User: The target is an SRPBCC domain-containing protein from Xanthocytophaga: MTQATTVQKSILINAPTAKVWHAITDPAMIKQLFFGTTVESEWKVGGPIVYHGEWEGNSYIDKGTILQLEPEKRFQHTYWSSVSGTTDAPENYATITYEITQEGNQSRLAITQDNVISEKTGDGWQQLLENMKKILETNS

The starting minibinder has 78 residues: QASEEFIKKILDKAEKVLNKIGPLKAATLVQALYKKLKKNLESARKLLEFIKKIFGKNNPEMKAAFEELIKEVDEEAQ

This is the structural model for those sequences.
Amino acid sequence: MTQATTVQKSILINAPTAKVWHAITDPAMIKQLFFGTTVESEWKVGGPIVYHGEWEGNSYIDKGTILQLEPEKRFQHTYWSSVSGTTDAPENYATITYEITQEGNQSRLAITQDNVISEKTGDGWQQLLENMKKILETNS
Amino acid sequence: QASEEFIKKILDKAEKVLNKIGPLKAATLVQALYKKLKKNLESARKLLEFIKKIFGKNNPEMKAAFEELIKEVDEEAQ
């Protein structure tokens, strides 16, 4: 039987915590960094957050609930996708946690995702983090 | 009725390509593909065609990768 696991990745970014926070909460940044993903949320703890994409009239819904939203420190939400082939039930959700900590003049961004069936998901997170670092460190 | 070895092979290849559209969506689609492969090869083939149609239209590399995966599934079903 395939056993679910947890993936954790982090990266040091030469940018203030405010810039890193902006990168994971701003709709335009999310669209850029998450390959065209559109976020919809009122940004309230306990409220919904929806990430969705559309391709040629086919839409699908990735959604969850915001669990923690501490500016420049911690953003945590649950996550489930209608394309997973699982029911929309609590046991089929993952929890995604973003943590930002100041390390000297740099910021560390850590991402944790549970309920993952492939550790290769960590490779995808690493690539996203490296791209984010490049973008944030090149801005003015 | 696909073997565990075949399932792992297909999932590894699919996820490598799907990571280009982000880790959340890649993990989601890989999980869906896993469930289809465990059910039967026809279901997996249909999902691969869907993924190719949605994400391969404007990405020739992704289209080609999923065409190869579909061919591998067809060969396994033979």
């Amino acid at each position: 039987m395939t056993q679910a696991t947890t993936v954790q990745k982090s990266i040091l970014i030469n940018a203030p915590t405010a810039k890193v926070w902006h990168a994971i909460t701003d709709p335009a940044m999310i669209k850029q960094l998450f390959f065209g993903t559109t976020v919809e949320s009122e940004w309230k703890v306990g409220g919904p957050i929806v990430y969705h994409g559309e391709w040629e009239g086919n839409s699908y819904i990735d959604k969850g609930t915001i669990l923690q939203l501490e500016p420049e420190k911690r953003f945590q939400h649950t996550y489930w996708s209608s394309v997973s082939g699982t029911t929309d039930a609590p046991e089929n959700y993952a929890t995604i946690t973003y943590e930002i900590t100041q390390e000297g003049n740099q910021s560390r961004l850590a991402i944790t995702q549970d309920n993952v069936i492939s550790e290769k998901t960590g490779d995808g997170w690493q690539q996203l983090l490296e791209n984010m670092k490049k973008i944030l460190e090149t801005n003015s | 009725q696909a073997s565990e070895e075949f399932i792992k092979k297909i999932l590894d290849k699919a996820e490598k390509v799907l990571n280009k559209i982000g880790p959340l969506k890649a993990a989601t689609l890989v999980q869906a593909l896993y469930k289809k492969l465990k059910k039967n090869l026809e279901s997996a083939r249909k999902l691969l065609e869907f993924i190719k149609k949605i994400f391969g239209k404007n990405n020739p590399e992704m289209k080609a990768a999923f065409e190869e995966l579909i061919k591998e599934v067809d060969e396994e079903a033979q």

Where do they meet?

Model: Binder helix 2 lies against target Y79, I96, I117 and W125. Helix 1 runs beside target K120 and T121, and helix 3 reaches target W55 and Y60. All structures and binding outcomes here are computed, not measured.

User: I'll name replacements on the binder and their contacts on the target, comparing each trial with the parent sequence, the best so far. E15 hydrogen-bonds to S118 and T121, and F55 rests on Y60. E15D+F55I would impair recognition. True?

Model: True, as predicted, and no reliable pose emerges. Aspartate may be too short to reach those partners, though F55I could contribute.

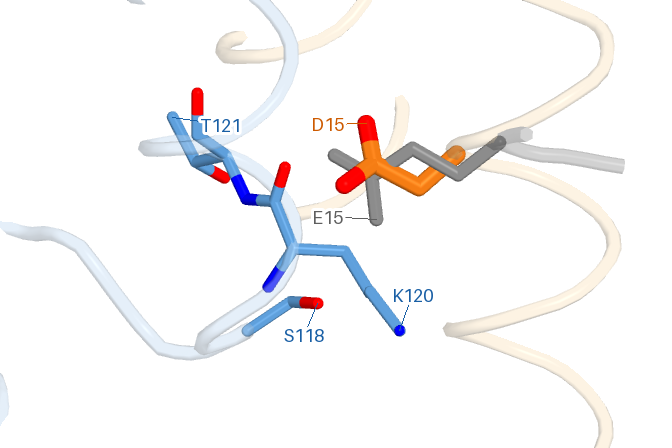
E15D beside target S118, K120 and T121, with the old side chain gray, the new orange and target residues blue. Each close-up shows one of several predicted models, with close polar atoms joined by dashes; only those that persist from model to model count as bonds in the text.

User: F50, in helix 3, has no consistent contact. After F50L, is binding more or less avid?

Model: Apparently neither; predicted binding is about level. Leucine only grazes target V83, probably too lightly to matter.

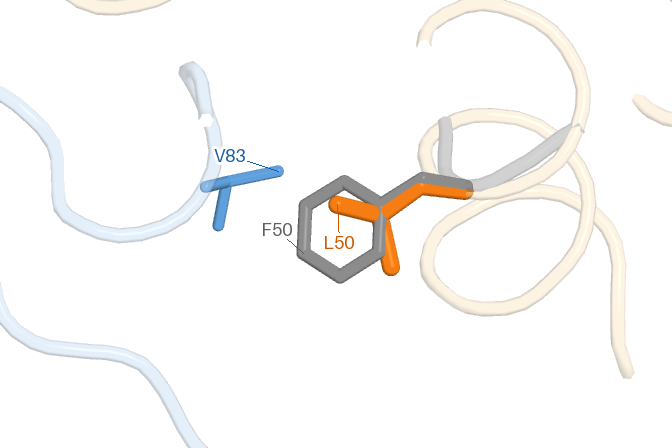
F50L near target V83, with the old binder superimposed on the new pose.

User: I54 touches target N58 and Y60 and bonds to W55 through its backbone; F55 also meets Y60. With I54F+F55I alone, would binding remain the same?

Model: Yes, roughly, in the prediction. F54 meets target N58 and V83, and I55 meets W55 and V83, suggesting this patch accepts different hydrophobic shapes.

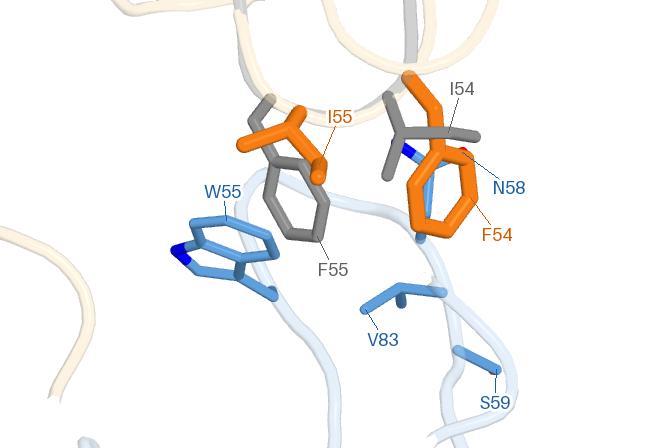
I54F+F55I near target W55, N58 and V83, with the old binder superimposed on the new pose.

User: Neighboring K53 has no stable partner. What happens to binding with K53R?

Model: It is expected to stay put. Arginine keeps the charge and merely brushes target N58.

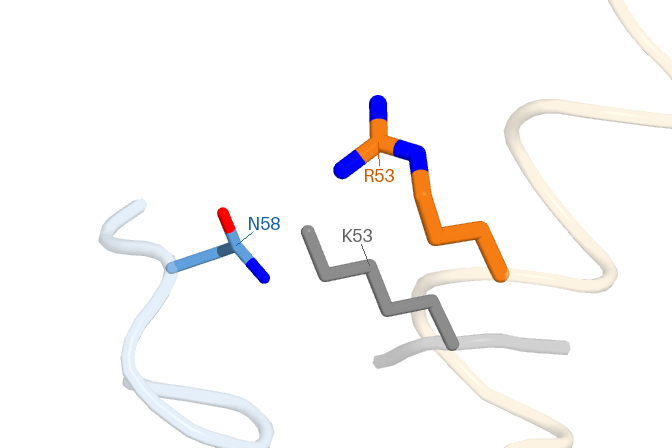
K53R near target N58.

User: E15 bonds to S118 and T121, while I21 skims F35. Does E15N+I21F weaken binding?

Model: Yes, in the prediction, which gives no dependable pose. Shortening position 15 may again be costly, but so may the bulkier phenylalanine.

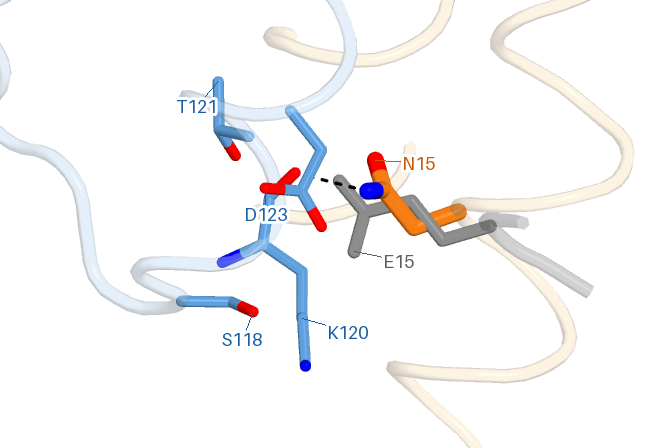
E15N near target S118, K120 and T121.

User: In helix 2, K25 touches Y60 and forms a salt bridge with D62, while T28 meets S84. K25Y+T28K would impair recognition. True?

Model: True, predicted recognition suffers, and the pose is uncertain. Losing the salt bridge or crowding target S84 with lysine could be responsible.

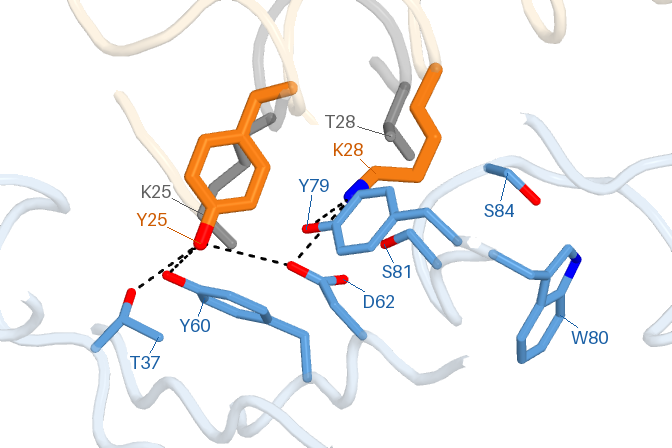
K25Y+T28K near target Y60, D62, Y79 and S84.

User: Y34 lies against T2 and I117. After Y34K, is binding more or less avid?

Model: Less avid, the prediction suggests, with no trustworthy placement. Lysine probably covers nonpolar target I117 less well than a ring does.

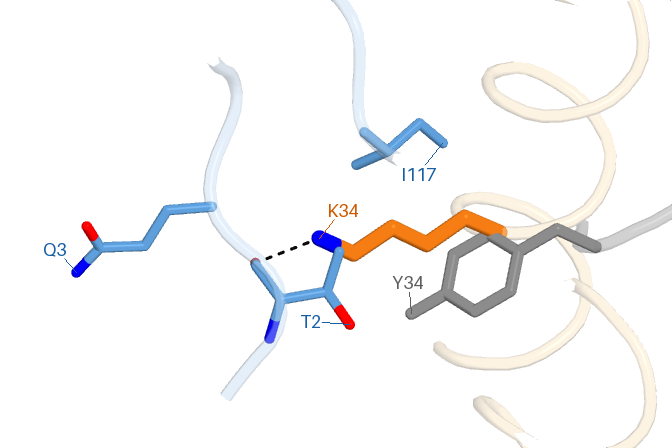
Y34K near target T2, Q3 and I117.

User: L24 sits among Y79, I96 and W125, and I51 has no regular contact. With only L24M+I51Y, would binding remain the same?

Model: No, it is predicted to increase, making this the parent sequence. M24 keeps those partners and adds target F34, while Y51 hydrogen-bonds to the backbone of target S84. Flexible methionine may fit the aromatic pocket better, but either replacement could explain the gain.

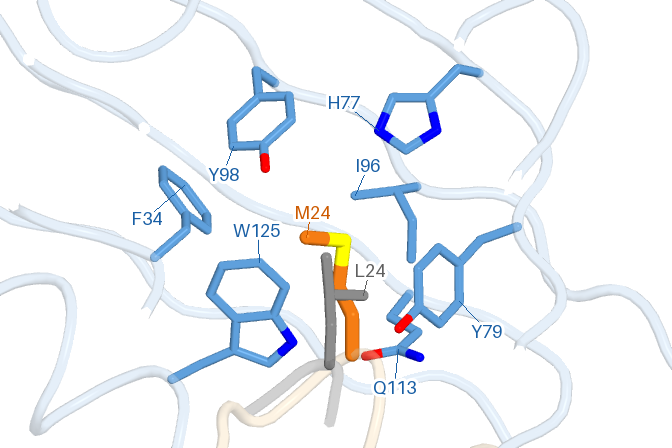
L24M among target F34, Y79, I96 and W125.

User: Q31 now bonds to N115 and touches I117, and binder loop residue N58 contacts E56. What happens with Q31R+N58K?

Model: Predicted binding increases, and both join the parent sequence. R31 keeps its partners and adds a hydrogen bond to the backbone of target E91. K58 retains a backbone bond to target E56. Positive charge near these acidic residues may help at either position.

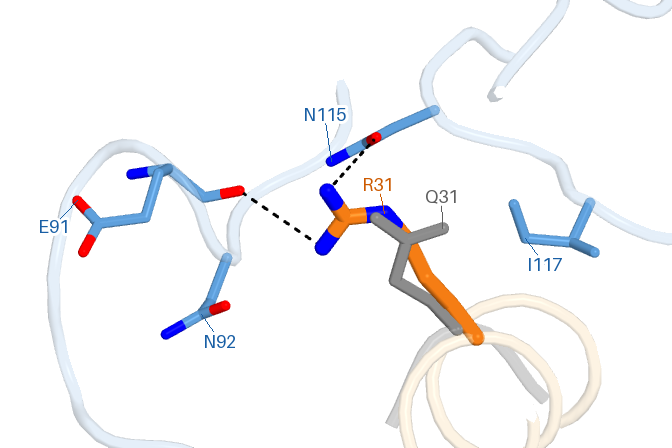
Q31R near target E91, N115 and I117.

User: A27 touches T121, and R31 bonds to E91 and N115. Does A27I+R31Y weaken binding?

Model: No, modelled binding looks unaffected. I27 adds target Q113 and V116, while Y31 rests on N115 without either hydrogen bond. Gains and losses may cancel.

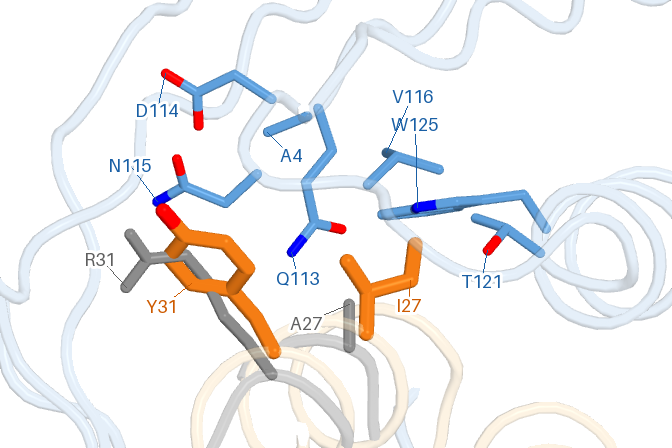
A27I+R31Y near target Q113, N115, V116 and T121.

User: M24 occupies the aromatic pocket, and L29 covers V83 and S84. M24V+L29H would impair recognition. True?

Model: True, and the predicted loss is large, leaving no reliable pose. Valine may underfill the pocket, and polar histidine may suit target V83 poorly.

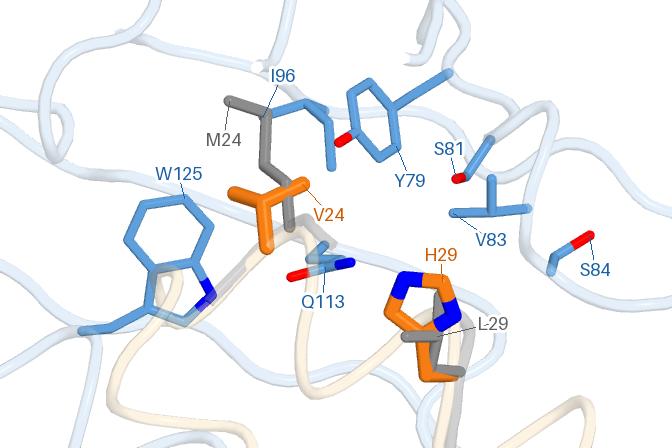
M24V+L29H near target Y79, V83, S84 and W125.

User: P23 nestles against F35, G124, W125 and L128, and V30 grazes S118. After P23W+V30L, is binding more or less avid?

Model: Far less avid, by prediction. W23 keeps those partners and L30 reaches target I117, but binder D12 loses S118 and K120. Tryptophan's bulk might disturb the seating of helix 1.

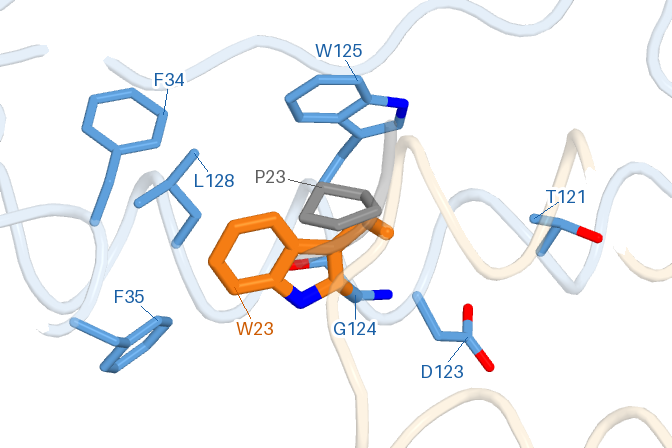
P23W near target F35, G124, W125 and L128.

User: K25 pairs with D62, and L47 brushes S84. With only K25S+L47W, would binding remain the same?

Model: No, it is predicted to fall sharply. S25 hydrogen-bonds to target D62 and Y79, and W47 meets S84 and G85. These bonds may not replace the salt bridge, or tryptophan may crowd the interface.

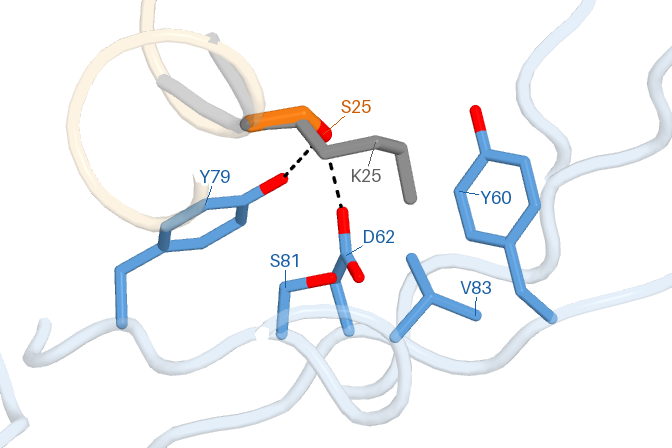
K25S near target D62 and Y79.

User: D12 bonds to S118 and touches K120, while M24 contacts F34, Y79, I96 and W125. What happens with D12E+M24F?

Model: Predicted binding decreases. F24 adds target Y98, but E12 holds no lasting contact. That loss, or a rigid ring fitting awkwardly, could outweigh the extra packing.

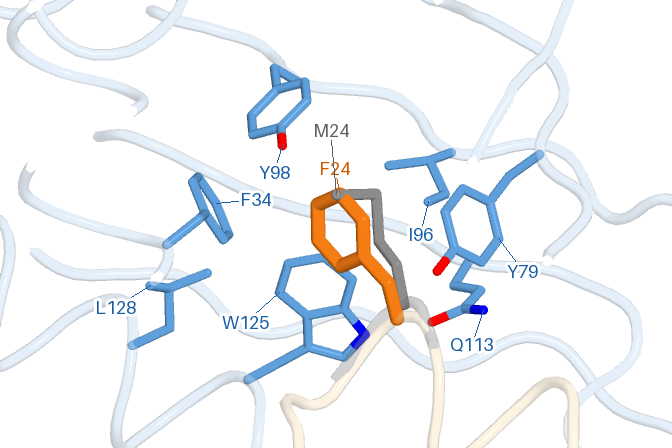
M24F among target F34, Y79, Y98 and W125.

User: A27 sits against T121. Does A27H weaken binding?

Model: Yes, greatly, in the prediction, although H27 bonds to target Q113 and touches V116. The contacts alone don't explain it. Since isoleucine is tolerated alongside R31Y, burying a polar ring may matter more than size.

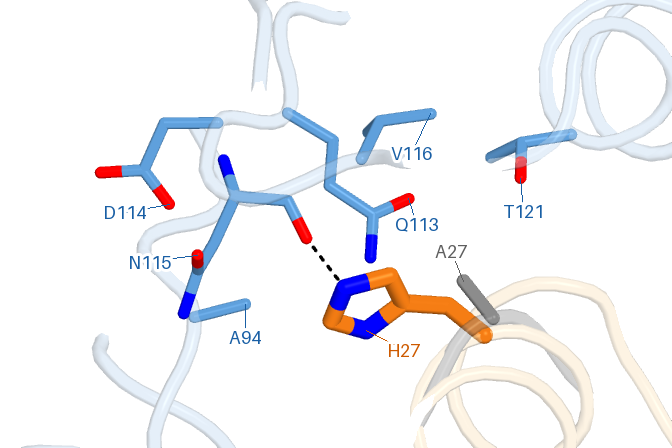
A27H near target Q113, V116 and T121.

User: Y34 still lies on T2 and I117. In this parent sequence, Y34K would impair recognition. True?

Model: True, it is predicted to. K34 reaches the same partners, suggesting that a slender, charged chain cannot match the ring's broad surface.

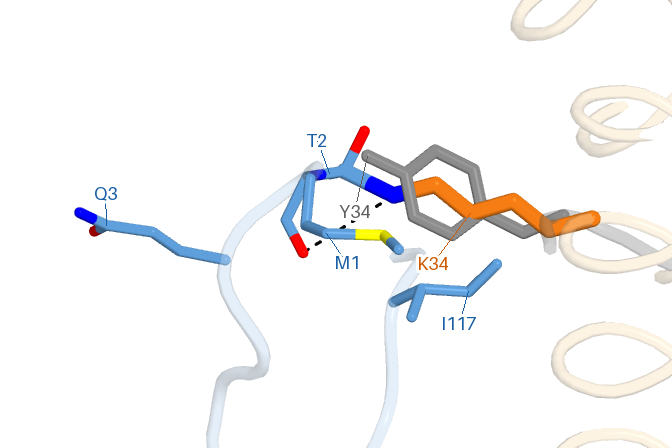
Y34K near target M1, T2 and I117.

User: M24 fills the pocket by Y79 and W125, and K25 pairs with D62. After M24D+K25H, is binding more or less avid?

Model: Much less avid, as modelled. D24 still touches Y79 and W125 but lies near negatively charged target D62. H25 trades the salt bridge for hydrogen bonds to target D62 and S81. Charge burial and repulsion are plausible costs.

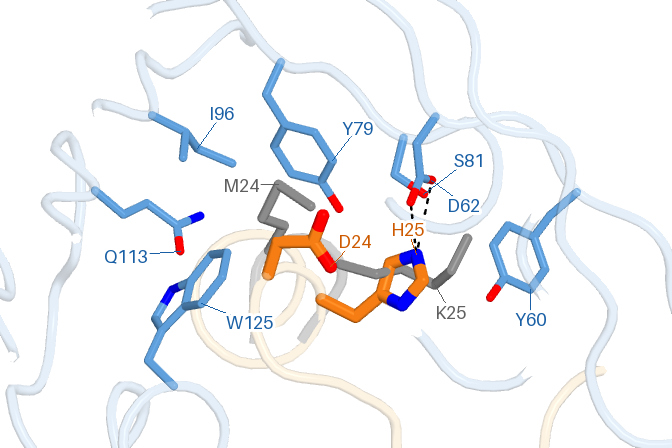
M24D+K25H near target D62, Y79, S81 and W125.

User: E15 contacts S118 and K120 and bonds to T121. With only E15Q, would binding remain the same?

Model: No, it is expected to increase, so E15Q enters the parent sequence. Q15 keeps the same contacts, and binder E4 gains target M1. Glutamine preserves glutamate's reach and may be easier to bury without the charge.

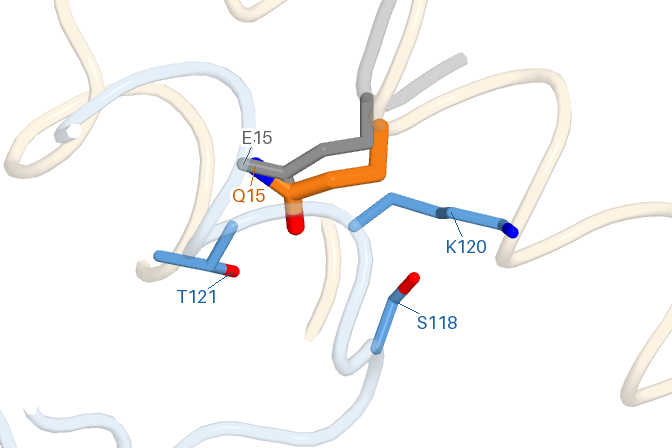
E15Q near target S118, K120 and T121.

User: D12 meets S118 and K120, and P23 touches F35, G124, W125 and L128. Does D12K+P23F weaken binding?

Model: Yes, the predicted drop is large. K12 loses both partners, perhaps repelled by target K120. F23 loses F35 and W125, possibly because it cannot tuck in like proline.

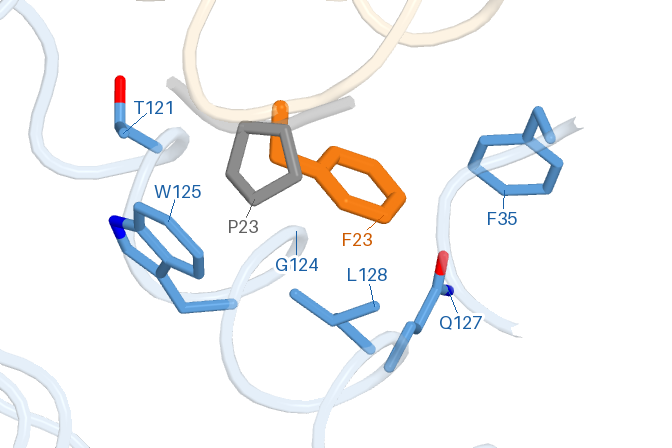
P23F near target F35, G124, W125 and L128.

User: Which design comes out best overall?

Model: The one carrying E15Q+L24M+Q31R+I51Y+N58K: QASEEFIKKILDKAQKVLNKIGPMKAATLVRALYKKLKKNLESARKLLEFYKKIFGKKNPEMKAAFEELIKEVDEEAQ

It is predicted to bind far better than the start, with a confidently modelled interface.

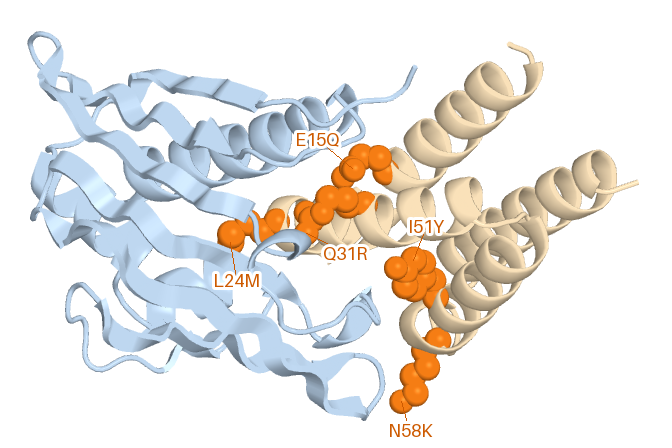
The final complex, with the target pale blue, the binder pale orange and side chains that differ from the start as orange spheres.

User: What does this target want from a binder?

Model: The predictions favor an interface built around helix 2: compact P23 against target G124 and W125, flexible, nonpolar M24 in the aromatic pocket, positive K25 opposite target D62, hydrophobic L29 on V83, and aromatic Y34 on T2 and I117. On helix 1, they favor long, neutral Q15 at target T121 and keeping D12 near S118 and K120. Binder M24, Y51, R31 and K58 arrive in pairs, so their individual value is uncertain.

They disfavor histidine at binder position 27 and lysine at 34. Paired trials also caution against large rings at 23, short or acidic side chains at 24, shortening 15 and removing the positive charge at 25. Extra contacts alone do not ensure better predicted binding.